The target is the probable polysaccharide deacetylase pdaA from Bacillota.

Target sequence: MKKVILVIFCTAILMSGCSSNTADTVSNDVQQVNVSYDQMNNEGIGWGFVRKKGAPPEIPNSQKEVLRKYDCYYIDENAPKTLYLTFDEGYENGYTSKILDVLEQTSTPAAFFVTGPYLENQQELVQRMIDGGHIVGNHTVNHPNLPKQSVETEQKELSDLNKMCEEMYGVSMKYMRPPEGEYSERVLAVAKDMGYRTILWSFAYKDWDINMQQGADYAFNQVTPYLHDGAVLLLHAVSSDNANALEDIINYAKNEGYTFKSLDELQ

Starting nanobody, numbered sequentially along the chain: EVQLVESGGGLVQPGGSLTLSCAASGFTGIILAMAWYRQAPGKKRELVAYIYADGETNYMKSVKGRFTISRDNAKNSVYLQMNSLRAEDTAVYYCAAERGGDRLDYWGQGTLVTVSS

Predicted structure:
Amino acid sequence: MKKVILVIFCTAILMSGCSSNTADTVSNDVQQVNVSYDQMNNEGIGWGFVRKKGAPPEIPNSQKEVLRKYDCYYIDENAPKTLYLTFDEGYENGYTSKILDVLEQTSTPAAFFVTGPYLENQQELVQRMIDGGHIVGNHTVNHPNLPKQSVETEQKELSDLNKMCEEMYGVSMKYMRPPEGEYSERVLAVAKDMGYRTILWSFAYKDWDINMQQGADYAFNQVTPYLHDGAVLLLHAVSSDNANALEDIINYAKNEGYTFKSLDELQ
Amino acid sequence: EVQLVESGGGLVQPGGSLTLSCAASGFTGIILAMAWYRQAPGKKRELVAYIYADGETNYMKSVKGRFTISRDNAKNSVYLQMNSLRAEDTAVYYCAAERGGDRLDYWGQGTLVTVSS
């Protein structure tokens, strides 16, 4: 039985003579949590940055402070020559099997952030991800813009997908990635209180438009100049360019002294 | 509210030049990429050029060497310098912006470029 969203300090087992341990205390803590979210900043922020070749992108310190406060990571700041490979999976375009083959051949761990339809409709591929030791991350059931939703809707989007994953595959999700990279302080706080580490990224390129694929050399030249210590790489598995370049990208990174690690090792 | 407003379209002779401008307003944060698309009569909308915040660019083959995309990050503005214009460049040109998600998030209303004698 998986843990539900609400944190409850005290239960009915609290004894008669201790009124501070009574149901009033438990009720107040639950109400206080809900009131706290309603008063949080919910202005939507689209994650984005100016990329730097061979170095982390510059992120304003005020933005970094918000991310740190809510267990939200876009980079591993203390991980020299370390890369974290991640994929967003909204739908299957026929390349995920090849990506998984490459990851197996290169002994490279990765994370796959999946939606509800992907989790349900691509069971063999999702099982391969799990069997290969990869992380299956929570990309919400319906891919909504989370700042535009109620707290209750965000909670449901995350908890329902985790429940599906537990029931179908026997694993729990520990990582989430907000749809479209859009978040607010409230979104991050809800995700943290539900026990998620939220994963953004420190490198991306326009790889998701299947009508704009230019060949493996394009992907290679878009990714490799931007490798940096502790990078969280966002790629899209729908991209034929990525699928065809991945082995060369991984081998290049290893020849440059990088190690690919699981998000479970991200600090 | 986010808005992208194009300007600079018009009638120009073959071999001529034109500069398109697009100003983005209402954004919070950094725009990952800005782009120009075009749609000629009876054709699908196609990418002309795009530019990342770090200055990296990409062009469709038919315009490479003739068109130059540039941007001013402080103004959230993107420009398209079009040189050596041909009749086939006649189209409505659209500005677009991308935050870094898995789609273009915002589009302008378009500006018409006509290349004709």

Every structure and binding outcome here is computed, not measured.

## Position 98

What happens with E to D at position 98, where the binder's CDR3 glutamate packs against and hydrogen-bonds to target W208? The candidate is predicted to bind about equally well, so the start remains the working design. Aspartate keeps both contacts, suggesting that the shorter acid reaches far enough.

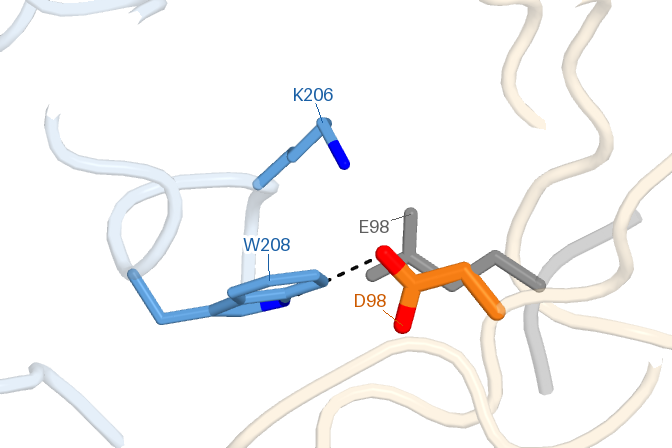
E to D at position 98, with the old side chain gray, the new one orange, and target K206 and W208 blue. Each close-up shows one of several predicted models, with close polar atoms joined by dashes; the text counts only contacts that most of the models share.

## Position 53

In CDR2, binder A53 rests against target V50. How does A to F at position 53 fare? It is predicted to bind worse. No reliable pose emerges, though the ring may be too bulky here.

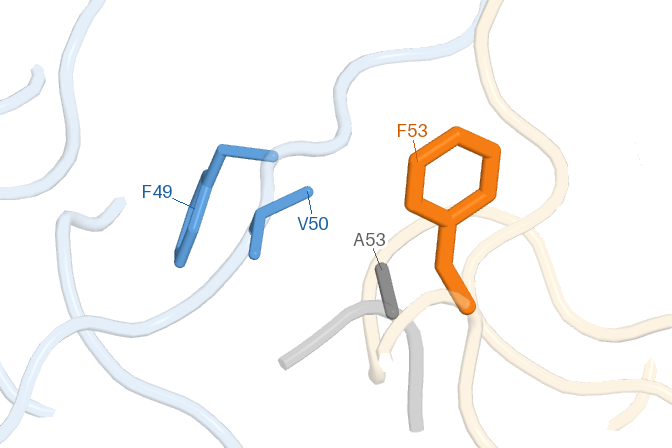
A to F at position 53, beside target F49 and V50.

## Position 52

Binder Y52, in CDR2, lies against target R51 and Y205 and hydrogen-bonds to the K206 backbone. What does Y to S at position 52 do? This candidate is predicted to bind far worse. Its placement is uncertain, but serine is probably too small to span those contacts.

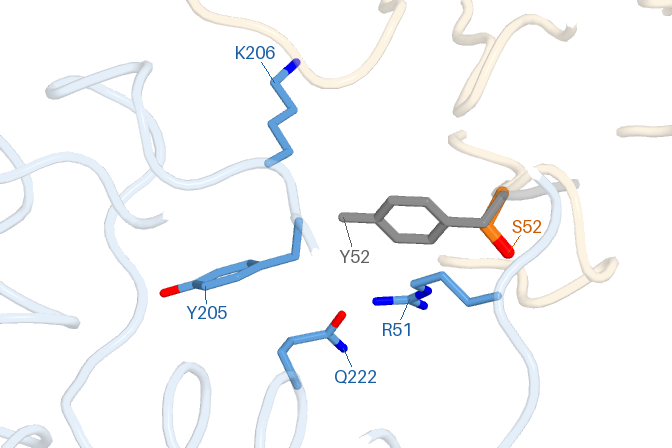
Y to S at position 52, with target R51, Y205 and K206.

## Position 99

What about R to Q at position 99, where CDR3 touches target G46? The candidate is predicted to bind better and becomes the working design. Glutamine keeps that contact, and binder D102 now meets target W201. Perhaps the smaller, neutral residue lets the loop settle.

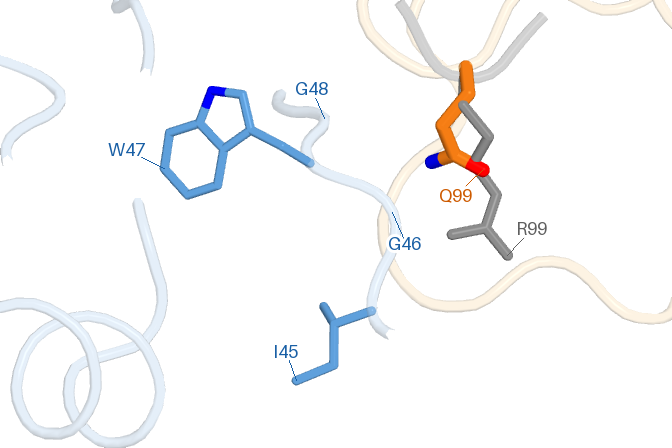
R to Q at position 99, near target G46 and W47.

## Position 52 again

Can an acid, through Y to D at position 52, replace the ring lying against target R51 and Y205? The result is predicted to bind far worse, and cannot be placed with confidence. A charge complementary to R51 apparently cannot substitute for tyrosine's packing and hydrogen bonding.

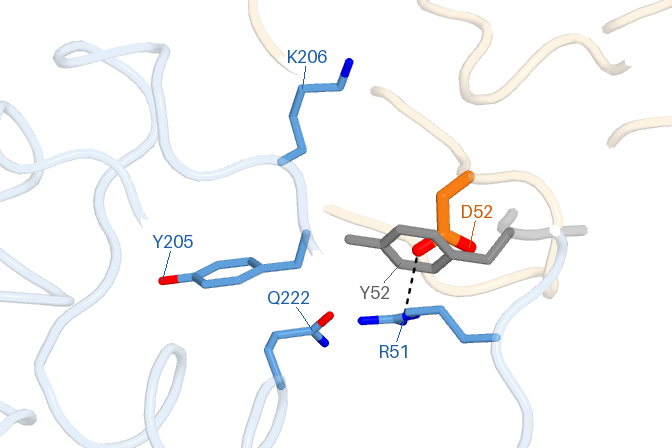
Y to D at position 52, with target R51, Y205 and K206.

## Position 32

In CDR1, binder L32 touches target R51 and A204. What follows from L to F at position 32? The candidate is predicted to bind better, and the mutation is carried forward. Phenylalanine keeps both neighbors and adds target F49, probably filling space that leucine leaves open.

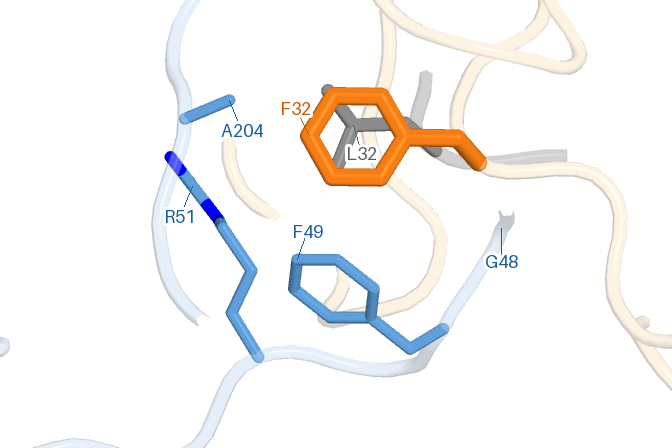
L to F at position 32, among target F49, R51 and A204.

## Methionine at 52

How does Y to M at position 52 suit the site formed by target R51, Y205 and K206? It is predicted to bind worse. Methionine still touches R51 but loses Y205 and the backbone hydrogen bond to K206, losses that seem to outweigh new contacts elsewhere.

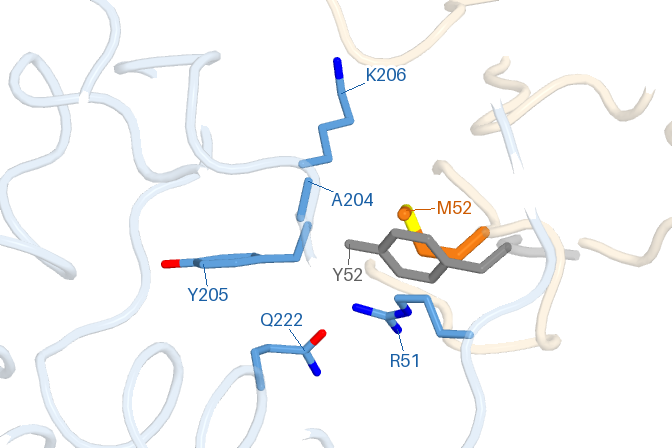
Y to M at position 52, with target R51, Y205 and K206.

## Positions 99 and 106

In CDR3, binder Q99 hydrogen-bonds to the target's G46 backbone, and binder Y106 to target E182. What comes of Q to G at position 99 with Y to F at position 106? Predicted binding is about the same, and neither is kept. Both replacements only graze the target, suggesting that these hydrogen bonds are dispensable.

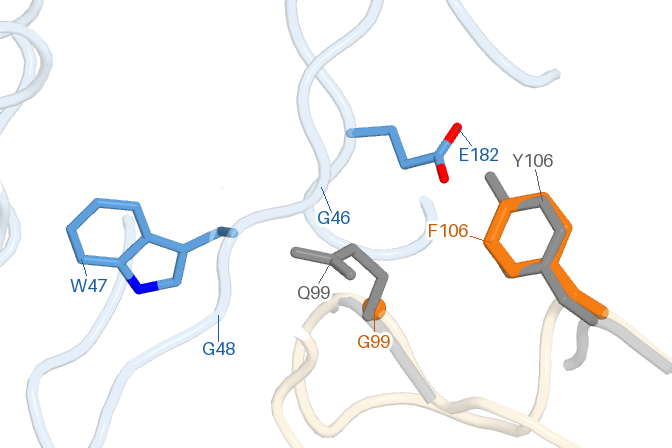
Q to G at position 99 and Y to F at position 106, with target G46 and E182.

## Position 56

Binder E56, in CDR2, forms a salt bridge with target K53. Where does E to W at position 56 lead? The candidate is predicted to bind far worse. Tryptophan leans on target Y218 and Q222 instead, apparently a poor exchange for an acid beside this basic patch.

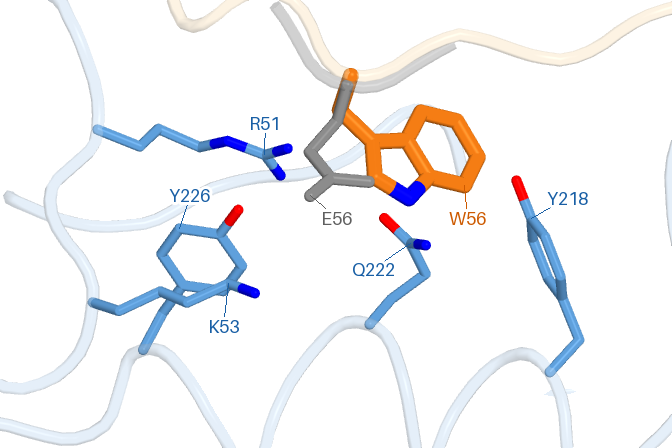
E to W at position 56, with target K53, Y218 and Q222.

## Positions 56 and 100

What if E to G at position 56, the partner of target K53, accompanies G to Q at position 100, where CDR3 brushes target W47 and W201? The pair is predicted to bind far worse. Glutamine packs against both tryptophans, but binder G56 holds no lasting contact. The missing acid, a less flexible CDR3, or both could be responsible.

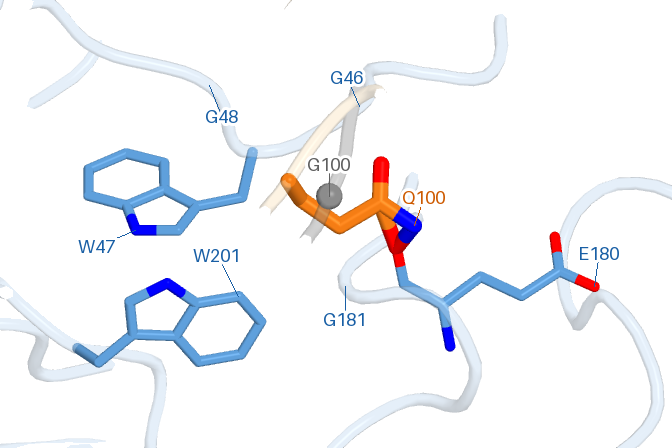
G to Q at position 100, near target W47 and W201.

## Position 54

In CDR2, binder D54 forms a salt bridge with target R51 and a hydrogen bond with target Y226. Does D to E at position 54 matter? The candidate is predicted to bind about as well and is not adopted. Glutamate preserves both interactions, which may explain the tie, although binder E56 loses its bridge to target K53.

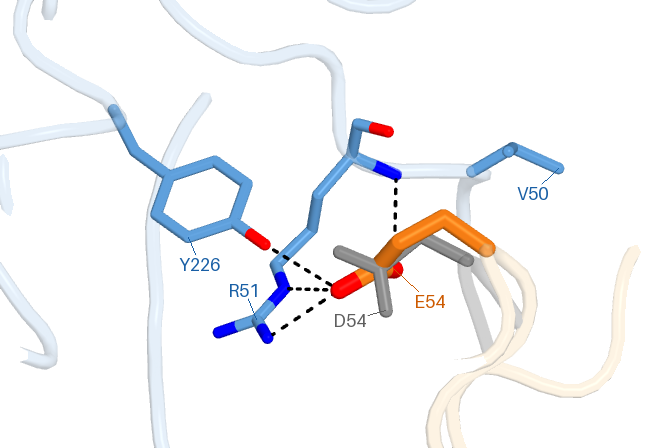
D to E at position 54, with target R51 and Y226.

## Positions 54 and 102

Binder D102, in CDR3, hydrogen-bonds to target H236 and the E180 backbone, close to the like-charged target D88. How does D to R at position 102 fare alongside D to Q at position 54, the partner of target R51? This candidate is predicted to bind worse. Arginine pairs with D88 and hydrogen-bonds to target H143 and H236, while glutamine keeps target Y226 but loses R51. That loss may dominate, though neither mutation is tested alone.

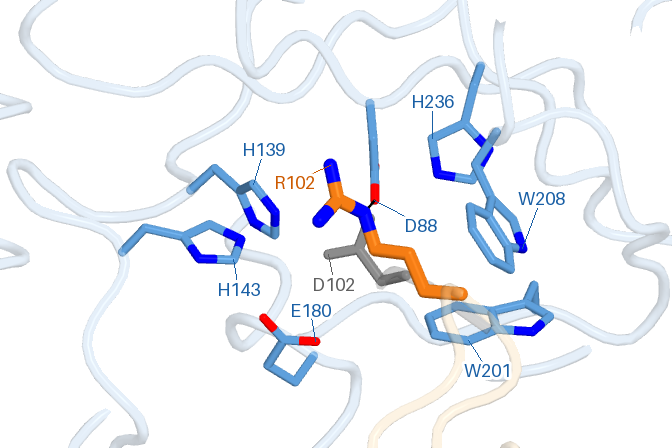
D to R at position 102, with target D88, H143 and H236.

## Position 30

What does I to W at position 30 do where CDR1 meets target F49 and V50? It is predicted to bind worse. Tryptophan touches the same residues, so local contacts do not explain the result. Farther away, binder D102 loses its hydrogen bond to target E180.

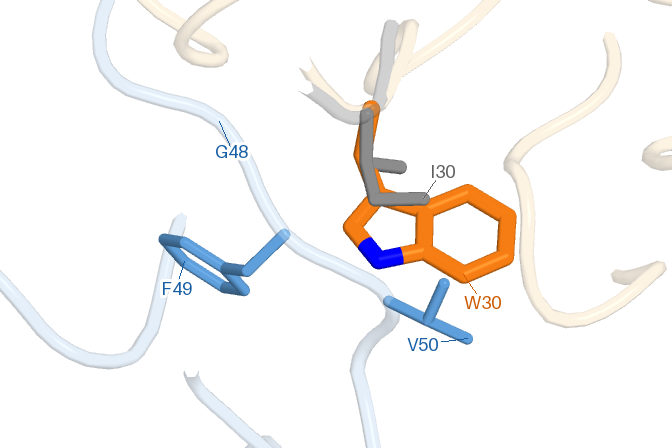
I to W at position 30, beside target F49 and V50.

## Positions 102 and 104

Binder D102 and L104, in CDR3, both touch target E180. What about D to S at position 102 with L to K at position 104? Predicted binding hardly changes, and the working design stands. Lysine forms a salt bridge with E180, while serine removes the like charge near target D88 but gives up target H236. Gains and losses may cancel.

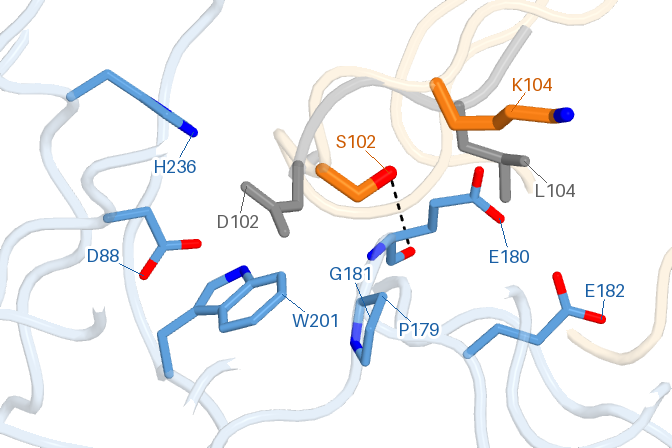
D to S at position 102 and L to K at position 104, with target D88, E180 and H236.

## Position 53 again

How does A to Y at position 53 compare with alanine against target V50? The candidate is predicted to bind far worse. Tyrosine still touches V50, but binder D54 stops packing against target R51, hinting that a ring displaces the loop.

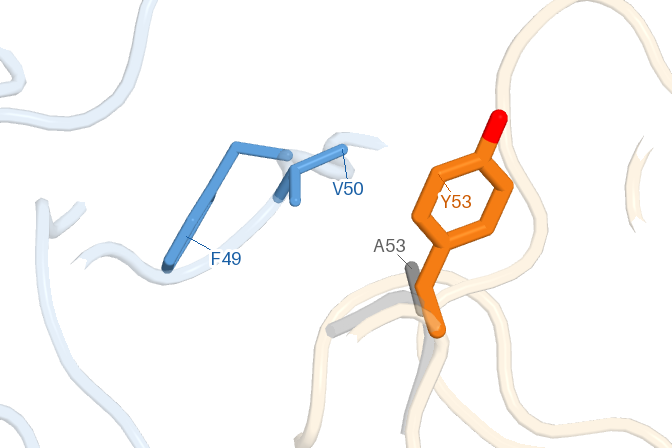
A to Y at position 53, beside target F49 and V50.

## Lysine at 56

What happens when E to K at position 56 reverses the charge facing target K53? The nanobody is predicted to bind worse. The salt bridge disappears and lysine only skims the surface, plausibly repelled by target R51 and K53.

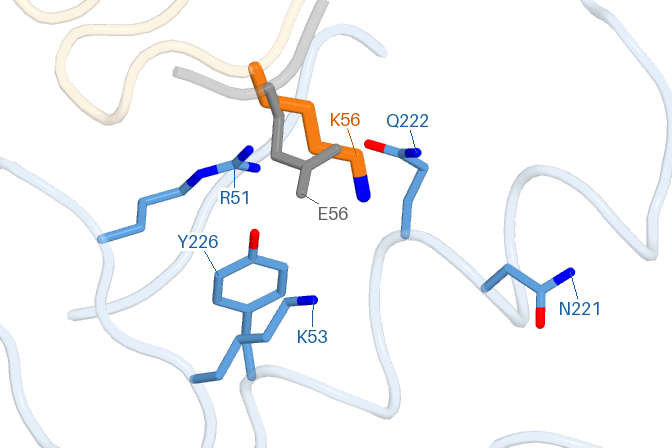
E to K at position 56, with target R51, K53 and Q222.

## Positions 58 and 105

Binder N58, in CDR2, lightly touches target Q214 and Y218, while binder D105, in CDR3, grazes target W208. What do N to D at position 58 and D to A at position 105 bring? The candidate is predicted to bind better, and both enter the working design.

Aspartate hydrogen-bonds to Q214 and Y218 and packs against the latter, while alanine makes no stable contact. Binder E98 trades target W208 for a salt bridge with target K206, which also gains a hydrogen bond from binder Y37. These polar contacts may explain the gain, but neither mutation can be credited alone.

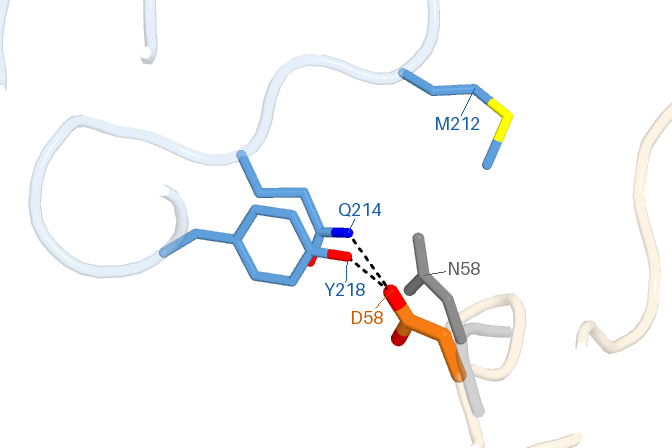
N to D at position 58, with target Q214 and Y218.

## What the predictions favor

The best design combines L to F at position 32, N to D at position 58, R to Q at position 99 and D to A at position 105. It is predicted to bind far better than the start.

Final sequence: EVQLVESGGGLVQPGGSLTLSCAASGFTGIIFAMAWYRQAPGKKRELVAYIYADGETDYMKSVKGRFTISRDNAKNSVYLQMNSLRAEDTAVYYCAAEQGGDRLAYWGQGTLVTVSS

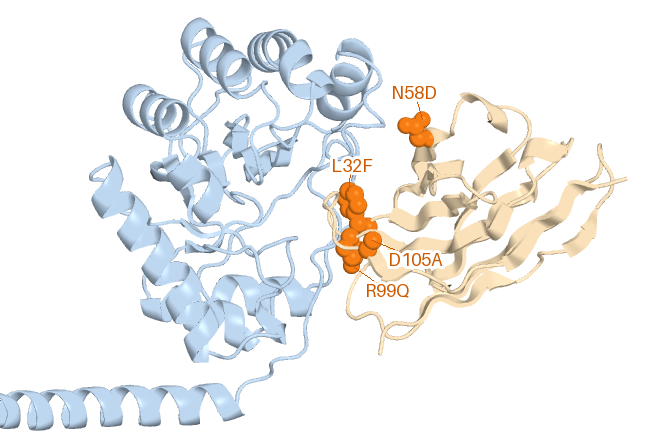
The final complex, with the target pale blue, the binder pale orange and the changed side chains as orange spheres.

The predictions favor aromatic binder residues around target R51: phenylalanine at 32 and tyrosine at 52. They also favor CDR2 acids, with either aspartate or glutamate at 54, glutamate at 56 and, alongside alanine at 105, aspartate at 58. CDR3 appears more tolerant, though glutamine is preferred to arginine at 99.

They disfavor rings at binder position 53, tryptophan at 30, and every tested replacement of binder Y52 or E56. In these models, extra bulk helps where it reaches a new neighbor while keeping the existing ones.